Substitutions in a nanobody designed against phosphoglucosamine mutase

The target is phosphoglucosamine mutase from a Synergistota bacterium.

Target sequence: MLLCDSRGRTLDGDIMLWVIGRWFAKRGVLGAGVTATVMSNMVLEDLLAEDGIKVFRCPVGDRYVLDTMRREGARIGGEQSGHIIALEYANTGDGLCAGILFLKAVAELGEDISTLADRFERYPQVLRNMRVDDKDRIMTSPLVGAAAEEAERLLKGRGRMLLRPSGTEPLIRIFAESRDAGLMNQAADIMEAAIKKAVENHG

Starting nanobody, numbered sequentially like the target rather than by an antibody scheme: DVQLQASGGGSVQAGGSLRLSCVASQNILRFVPVGWYRQVPGSQRERVALINLGRIEYAGSVEGRFTISRDNAKNSIYLQMNNLKPEDSAVYYCRAIDFYDYWGQGTQVTVSS

Predicted structure:
């Protein structure tokens, strides 16, 4: 099931977590807060903080979301993809159930989907995959470390970056996020260049 | 694989201090949520301190007594524990959260009255 606002914009799991989370809070059933993966957009935390709602970040995967929810006492969690777990209704990520919960939350909050979509001003994000010969060597390279410090200075309070080796492929993934798309891309470029140099220096 | 190595535990009298260290084998700690958790036998691990997107959160029971920090140059996170109480006795685990869940092996803290 695909959810859209009145302008045809697609609604993802992050906006569902925001709206359902606020609805759970209003009903007194939220628990300690909302669980989201490291991939969820930073705007989710910004907007939930306006209502005093904490976000607990976890690794990607339904098992990590559920484990983190149980550990932290959160009764809702999910992934940007739309896999939502709501302990009041079900223990599994059911896309149809999540969509129904979202629409019910919108209705009971008395809110408008297009207005919510306008308020949910997502930070630009990018994911780049870099093929490498030795993931562990590259991740510990002084070149990659120095580049990470440069990218952090660039993003300082305005974004974030993650470097993640793939578990099964000879890849390192560069994830960057910033409200300023130029800063996001610049940070990703810095890291990509450093990883390329580290690969070349090995070889 | 990322490996986290925790150290700095030990025995101390109530009111004392300890500093825990956690070193990562790879340069990942800079941009991921990192923290310290603790576990007493028969209980689940509980969050003690967390750095998340530049924000620092502490469990209420340790706020004002514990300080989490990160040294990106040493690829390490620390937990400074002051004014320790017997109820702080536990195995302390460091954690890094990216697309995988990385935990240190634990370091025992024992606070005697």
């Amino acid at each position: 099931m695909l959810l859209c606002d009145s302008r045809g914009r697609t609604l993802d799991g992050d906006i569902m977590l925001w709206v359902i989370g606020r609805w759970f809070a209003k009903r007194g059933v939220l628990g300690a807060g909302v669980t989201a993966t490291v991939m969820s957009n930073m705007v989710l935390e910004d907007l939930l903080a306006e209502d005093g709602i904490k976000v607990f970040r976890c690794p990607v995967g339904d098992r990590y979301v559920l484990d983190t929810m149980r550990r932290e006492g959160a009764r809702i969690g999910g992934e940007q993809s739309g896999h939502i777990i709501a302990l009041e209704y079900a223990n599994t990520g059911d896309g149809l159930c999540a969509g129904i919960l979202f629409l019910k939350a919108v209705a009971e909050l008395g809110e408008d989907i297009s207005t919510l979509a306008d308020r949910f001003e997502r930070y630009p994000q990018v994911l780049r995959n870099m093929r490498v010969d030795d993931k562990d060597r590259i991740m510990t390279s002084p070149l990659v470390g120095a580049a990470a410090e440069e990218a952090e200075r660039l993003l300082k309070g305005r974004g974030r970056m993650l470097l993640r080796p793939s578990g099964t492929e000879p890849l390192i993934r560069i994830f960057a996020e910033s409200r300023d798309a130029g800063l996001m891309n610049q940070a990703a470029d810095i890291m990509e260049a450093a990883i390329k140099k580290a690969v070349e220096n090995h070889g | 694989d990322v490996q986290l190595q925790a150290s700095g535990g030990g025995s101390v009298q109530a009111g004392g201090s300890l500093r825990l260290s956690c070193v990562a084998s790879q340069n990942i700690l800079r941009f991921v949520p990192v923290g310290w958790y603790r576990q007493v036998p028969g209980s689940q691990r509980e969050r003690v301190a967390l750095i998340n997107l530049g924000r620092i959160e502490y469990a209420g029971s340790v706020e004002g007594r514990f300080t989490i920090s990160r040294d990106n140059a040493k690829n390490s996170i620390y937990l400074q524990m002051n004014n320790l109480k017997p109820e702080d006795s536990a195995v302390y685990y460091c954690r890094a959260i990216d697309f995988y869940d990385y935990w240190g092996q634990g370091t025992q803290v024992t606070v005697s009255s």

All structures and effects on binding described here are computer predictions, not measurements.

The first variant changes I to V at position 97 of the binder, in CDR3, and the calculation strongly favors it. The model cannot place the starting design on the target with any certainty, whereas V97 settles against target C58 and P59. Valine keeps the branched, nonpolar character of isoleucine with one carbon fewer, so a plausible reading is that it fits a spot where isoleucine is a little too large. With no reliable starting complex to compare, that remains an inference. This variant becomes the best design so far.

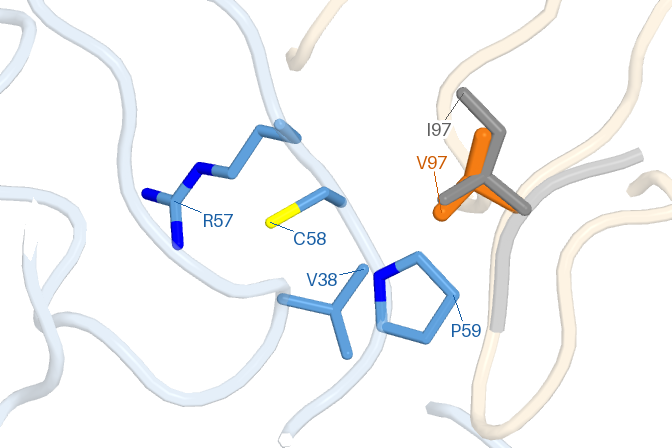
I to V at binder position 97 beside target V38, R57, C58 and P59, with the old side chain in gray, the new one in orange and the target's residues in blue. Throughout, dashed lines are the polar contacts of just the one model drawn; the discussion ignores those that don't recur across predictions.

Changing L to Y at position 53, in CDR2, is strongly disfavored. Binder L53 lies against target M42, E45 and R160, where it can meet the methionine and the nonpolar stems of the charged side chains. With tyrosine, the complex is no longer reliably predicted. The larger, rigid ring may not fit the space that leucine occupies, and L53 stays.

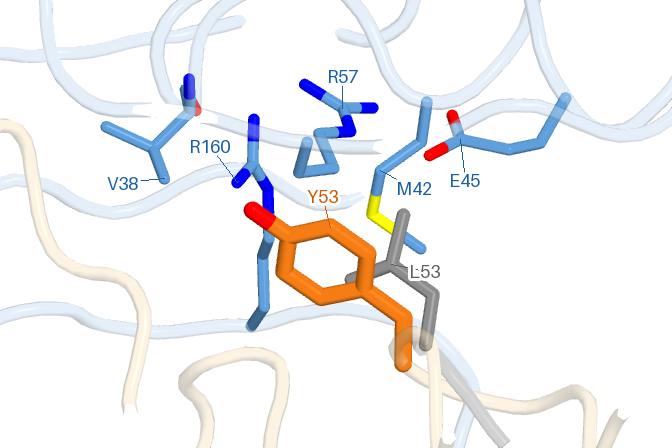
L to Y at position 53, with the variant laid onto the earlier design's pose, near target V38, M42, E45, R57 and R160.

With F to A at position 99, in CDR3, the calculation shows no real preference. Binder F99 rests on target R164, while alanine only grazes P59 and Y64, and binder L53 also loses its contact with target M42. Neither that contact nor the phenylalanine ring seems to be essential in this design. The substitution is not carried forward.

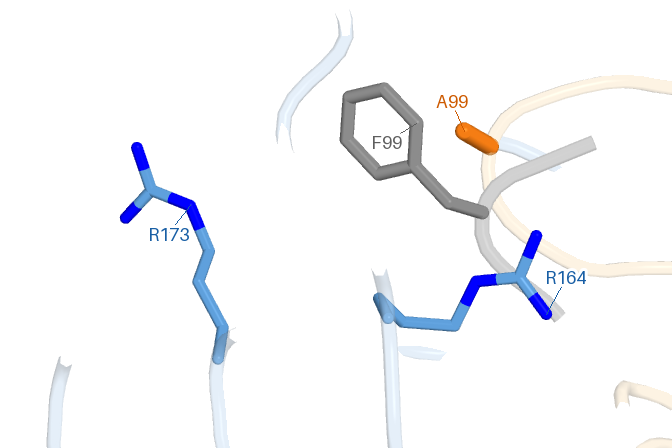
F to A at position 99, shown with target R164 and R173.

The next variant, V to R at position 32 in CDR1, is heavily disfavored by the calculation. Binder V32 makes only glancing contact with target L162. Arginine presses against that leucine and hydrogen-bonds to the backbone of target L163, which looks like a local gain. Elsewhere, however, binder L53 comes away from target M42 and R160, and binder R95 loses its hydrogen bond to the backbone of target R57. Fitting a long, charged side chain beside these leucines probably disturbs the wider interface, so valine is kept.

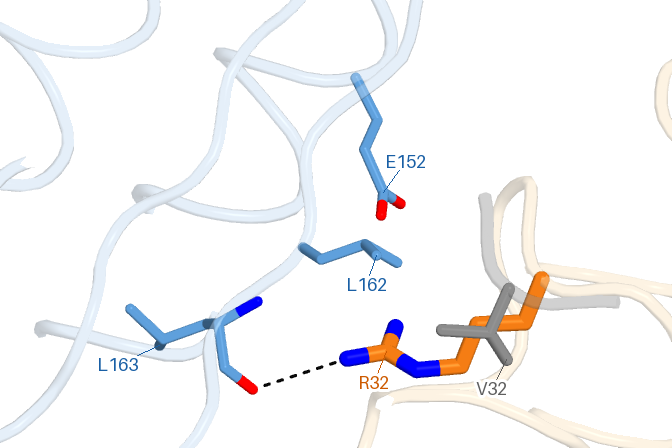
V to R at position 32, shown with target E152, L162 and L163.

Two CDR3 substitutions come together, D to S at position 98 and Y to P at position 100, and the pair is strongly disfavored. Binder D98 lightly touches target V38, P59 and L163, and Y100 skims P59 and the stretch from P165 to G167. The variant has no dependable placement on the target. Proline restricts the backbone and could force the loop into an unsuitable shape, but this comparison alone cannot separate the two substitutions. The best design so far is unchanged.

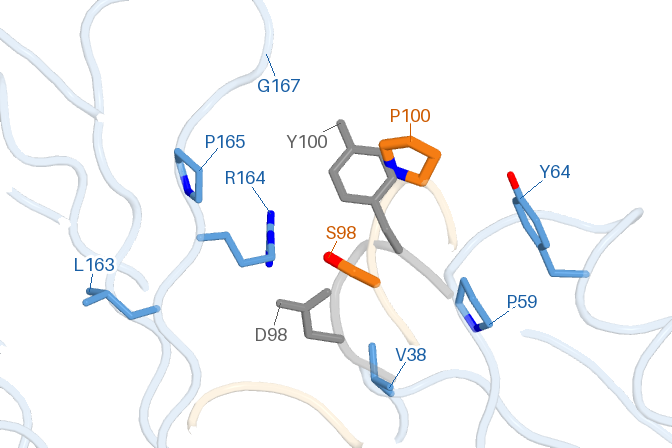
Y to P at position 100 and D to S at position 98, shown with target V38, P59, Y64, L163, R164, P165 and G167.

The calculation also weighs heavily against D to L at position 101, in CDR3. Binder D101 sits against target P59, and with leucine the predicted docking becomes uncertain. A nonpolar side chain might seem a natural partner for proline, so this contact does not explain the result. The aspartate may help shape CDR3, or its charge may matter, and it is retained.

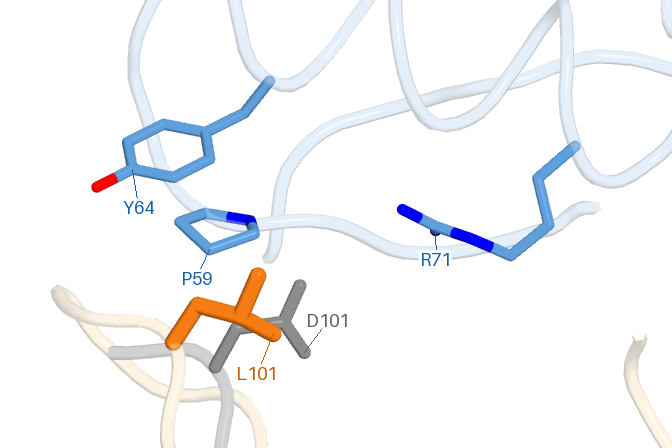
D to L at position 101, shown with target P59, Y64 and R71.

Replacing L with S at position 50, in CDR2, is disfavored, though less severely. Binder L50 lies on the ring of target F56, while the short, polar serine keeps no consistent contact. The losses spread to other binder residues: framework R47 leaves F56, framework Y37 leaves target E72, and R95 gives up its bond to the R57 backbone. Leucine probably both covers the exposed ring and helps seat the neighboring framework, and it stays.

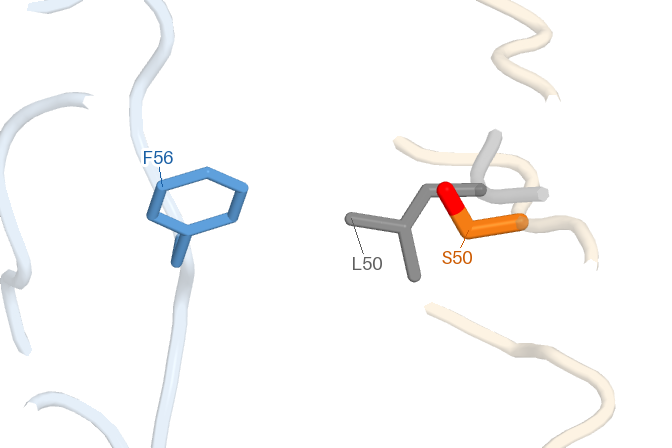
L to S at position 50, shown with target F56.

A variant with R to N at position 55, in CDR2, is disfavored by a wide margin. Binder R55 runs along target E45 and forms a salt bridge with D46, on an acidic stretch of helix. Asparagine is shorter and uncharged, and the model no longer settles on a binding mode. The loss of reach and positive charge is a likely cause, and arginine is kept.

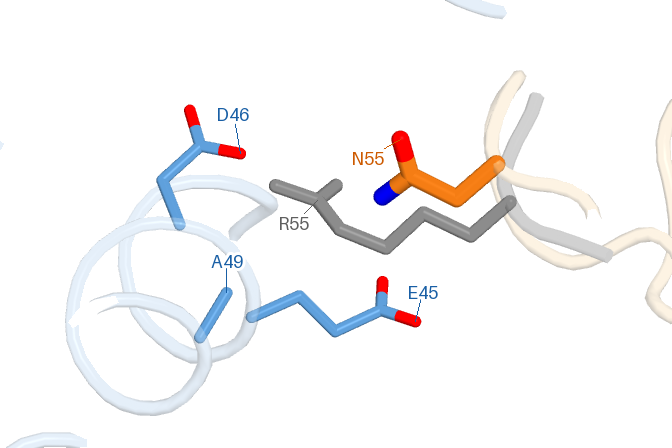
R to N at position 55, shown with target E45, D46 and A49.

Nearby in CDR2, N to S at position 52 is strongly disfavored as well. Binder N52 hydrogen-bonds to target E45 and to the backbone of V55, linking a helix and a strand. The serine variant cannot be positioned with confidence. Serine can form hydrogen bonds too, but its short hydroxyl side chain presumably cannot span these partners as the amide does. N52 remains.

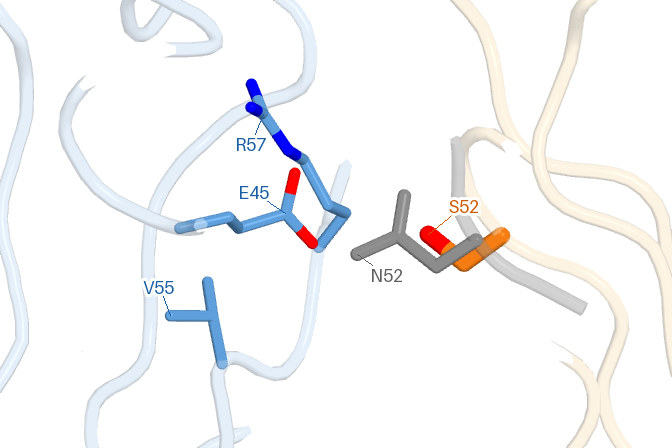
N to S at position 52, shown with target E45, V55 and R57.

The combination of Y to N at position 58, in CDR2, and D to R at position 98, in CDR3, is heavily disfavored by the calculation. Binder Y58 only brushes target K54, and D98 has its light contacts with V38, P59 and L163. The variant docks in a different arrangement, in which N58 has no lasting contact and the backbone of R98 hydrogen-bonds to target R27. Either the lost aromatic ring or the reversed charge could be responsible, and neither substitution is adopted.

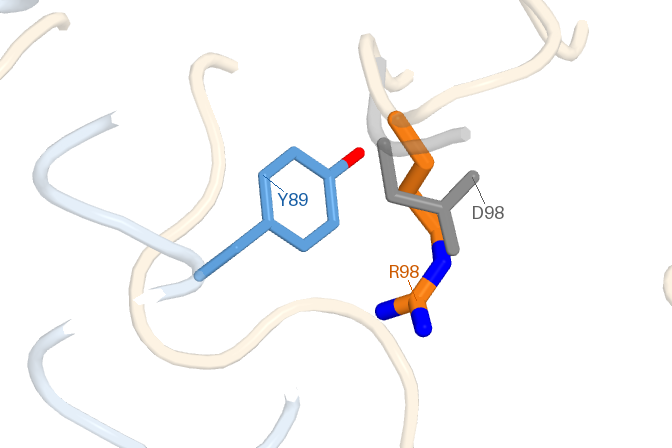
D to R at position 98, with the old binder laid onto the new pose, shown with target Y89.

Changing I to G at position 28, in CDR1, is neither favored nor disfavored. Both residues make only marginal contact with target M139 and L163, and neighboring binder N27 gains a hydrogen bond to the M139 backbone. The isoleucine side chain appears to contribute little, or the new bond may offset its loss. The best design so far keeps I28.

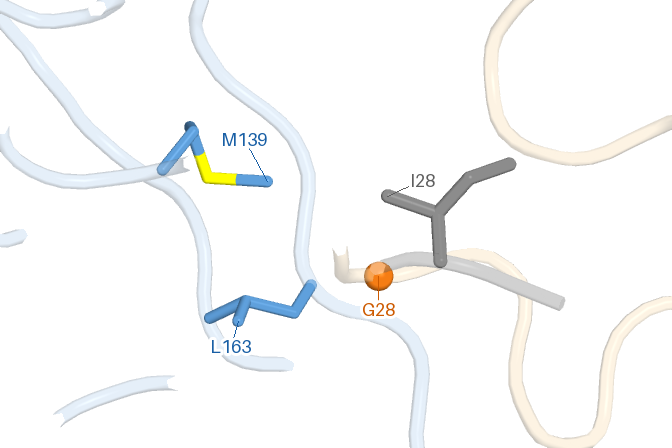
I to G at position 28, shown with target M139 and L163.

P to L at position 33, also in CDR1, is sharply disfavored. Both side chains lie against target R57, but with leucine the binder shifts. Binder L29 now meets target A148, V32 meets V38, and binder R70 forms a salt bridge with E152. In exchange, binder R30 loses its packing against target E149 and E152 and its own salt bridge to E152. Proline probably holds CDR1 in a shape that presents R30 to this helix, and the replacement contacts do not appear to compensate. P33 is kept.

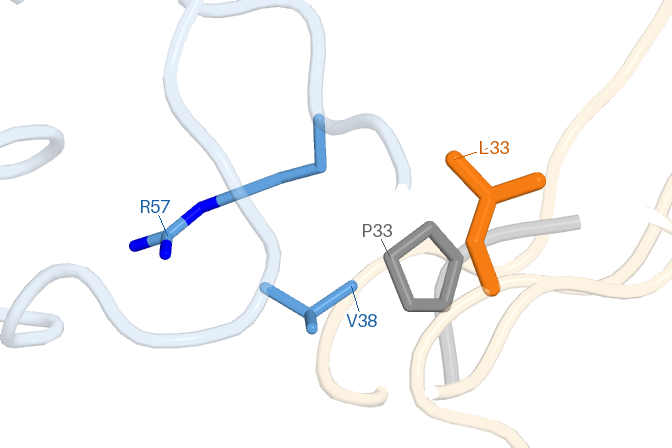
P to L at position 33, shown with target V38 and R57.

The next variant pairs D to S at position 98 with Y to G at position 100, and it is favored by the calculation. Binder S98 keeps the light contacts with target V38, P59 and L163, while G100 just reaches P59 and no longer touches P165 to G167. Binder L53 loses target R160, and R95 loses its bond to the R57 backbone, so these changes in contact do not account for the gain. The earlier variant with S98 and P100 differs only at position 100, which shows that glycine is preferred to proline there, perhaps because it lets CDR3 bend more freely. Whether serine, glycine or both produce the gain over D98 and Y100 is unresolved. Both are carried forward in the new best design so far.

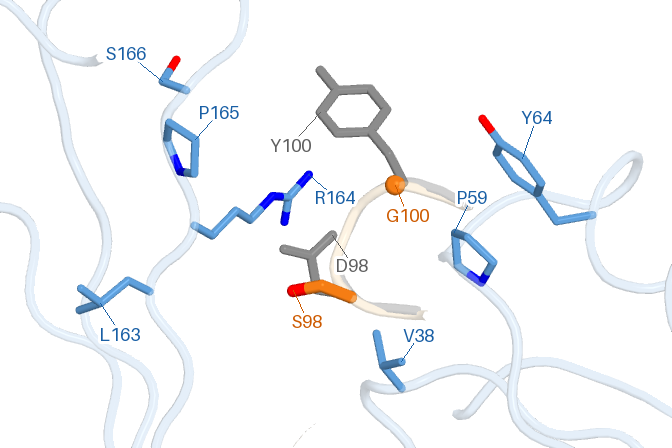
Y to G at position 100 and D to S at position 98, shown with target V38, P59, Y64, L163, R164, P165 and S166.

On that background, R to K at position 55 together with V to A at position 97 is strongly disfavored. Lysine keeps the positive charge but loses the contact with target E45 and the salt bridge to D46, and only grazes A49. Binder A97 still sits on target C58 and P59. Farther away, binder F31 leaves target L155, and R95 loses its salt bridge with target E72. Taken with the asparagine variant, this suggests that position 55 needs arginine's forked, charged tip, although the smaller residue at 97 may share the responsibility. R55 and V97 stay.

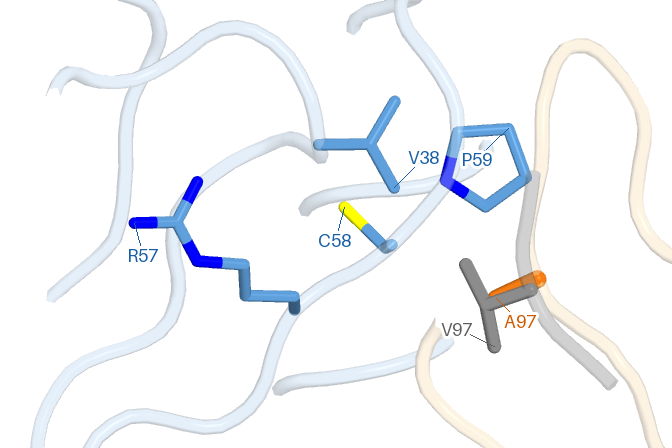
V to A at position 97, shown with target V38, R57, C58 and P59.

The calculation strongly disfavors N to S at position 52 combined with I to T at position 56, both in CDR2. Binder S52 is only loosely in touch with target E45 and R57, and the hydrogen bonds that N52 makes to E45 and the V55 backbone are gone. Neither residue at binder position 56 contacts the target consistently. Since serine at 52 is also strongly disfavored alone in the earlier background, it is the likelier cause, though threonine is not tested separately. Neither is kept.

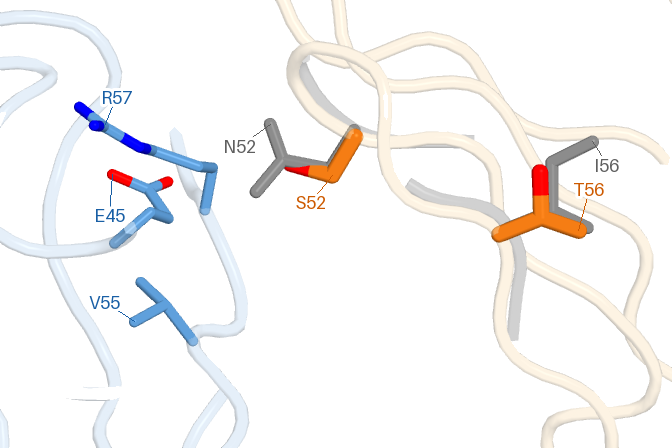
N to S at position 52 and I to T at position 56, shown with target E45, V55 and R57.

The best design overall carries I to V at position 97, D to S at position 98 and Y to G at position 100. The calculation favors it strongly over the start, and its interface is predicted with confidence.

Final sequence: DVQLQASGGGSVQAGGSLRLSCVASQNILRFVPVGWYRQVPGSQRERVALINLGRIEYAGSVEGRFTISRDNAKNSIYLQMNNLKPEDSAVYYCRAVSFGDYWGQGTQVTVSS

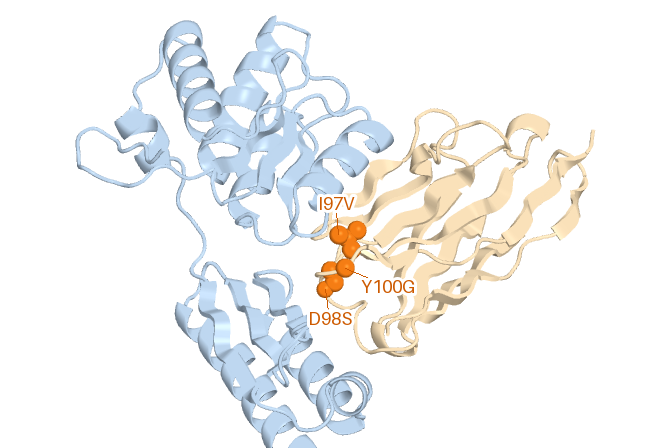
The whole final complex, with the target in pale blue, the binder in pale orange and the side chains that differ from the start as orange spheres.

On this target, the predictions favor a binder that fits closely along the stretch from V55 to P59 and engages the acidic helices around it. In CDR2, that means an amide at binder position 52 for target E45 and the V55 backbone, arginine at 55 for D46, and leucine-sized nonpolar side chains at 50 for F56 and at 53 for M42 and E45. In CDR1, they favor a small residue such as valine at 32 and proline at 33, with binder R30 paired to target E152 and F31 lying against L155 and G159 to M161. Binder Y37, R47 and R95 converge on target E72, and binder E57 pairs with target K54. These four, like R30 and F31, are supported only by their modelled contacts, since none is substituted.

In CDR3, the predictions favor valine at 97 against target C58 and P59, serine at 98 together with glycine at 100, and aspartate at 101. Binder F99 can be shortened with little effect in the earlier background, but in the final model it nestles among target V38, M39 and L162 to R164, so that tolerance may no longer hold. Position 28 appears permissive. The predictions argue against larger side chains at 32, 33 and 53, shorter ones at 50, 52 and 55, proline at 100 alongside S98, and leucine at 101. They also caution against adding a local contact that displaces the rest of the interface.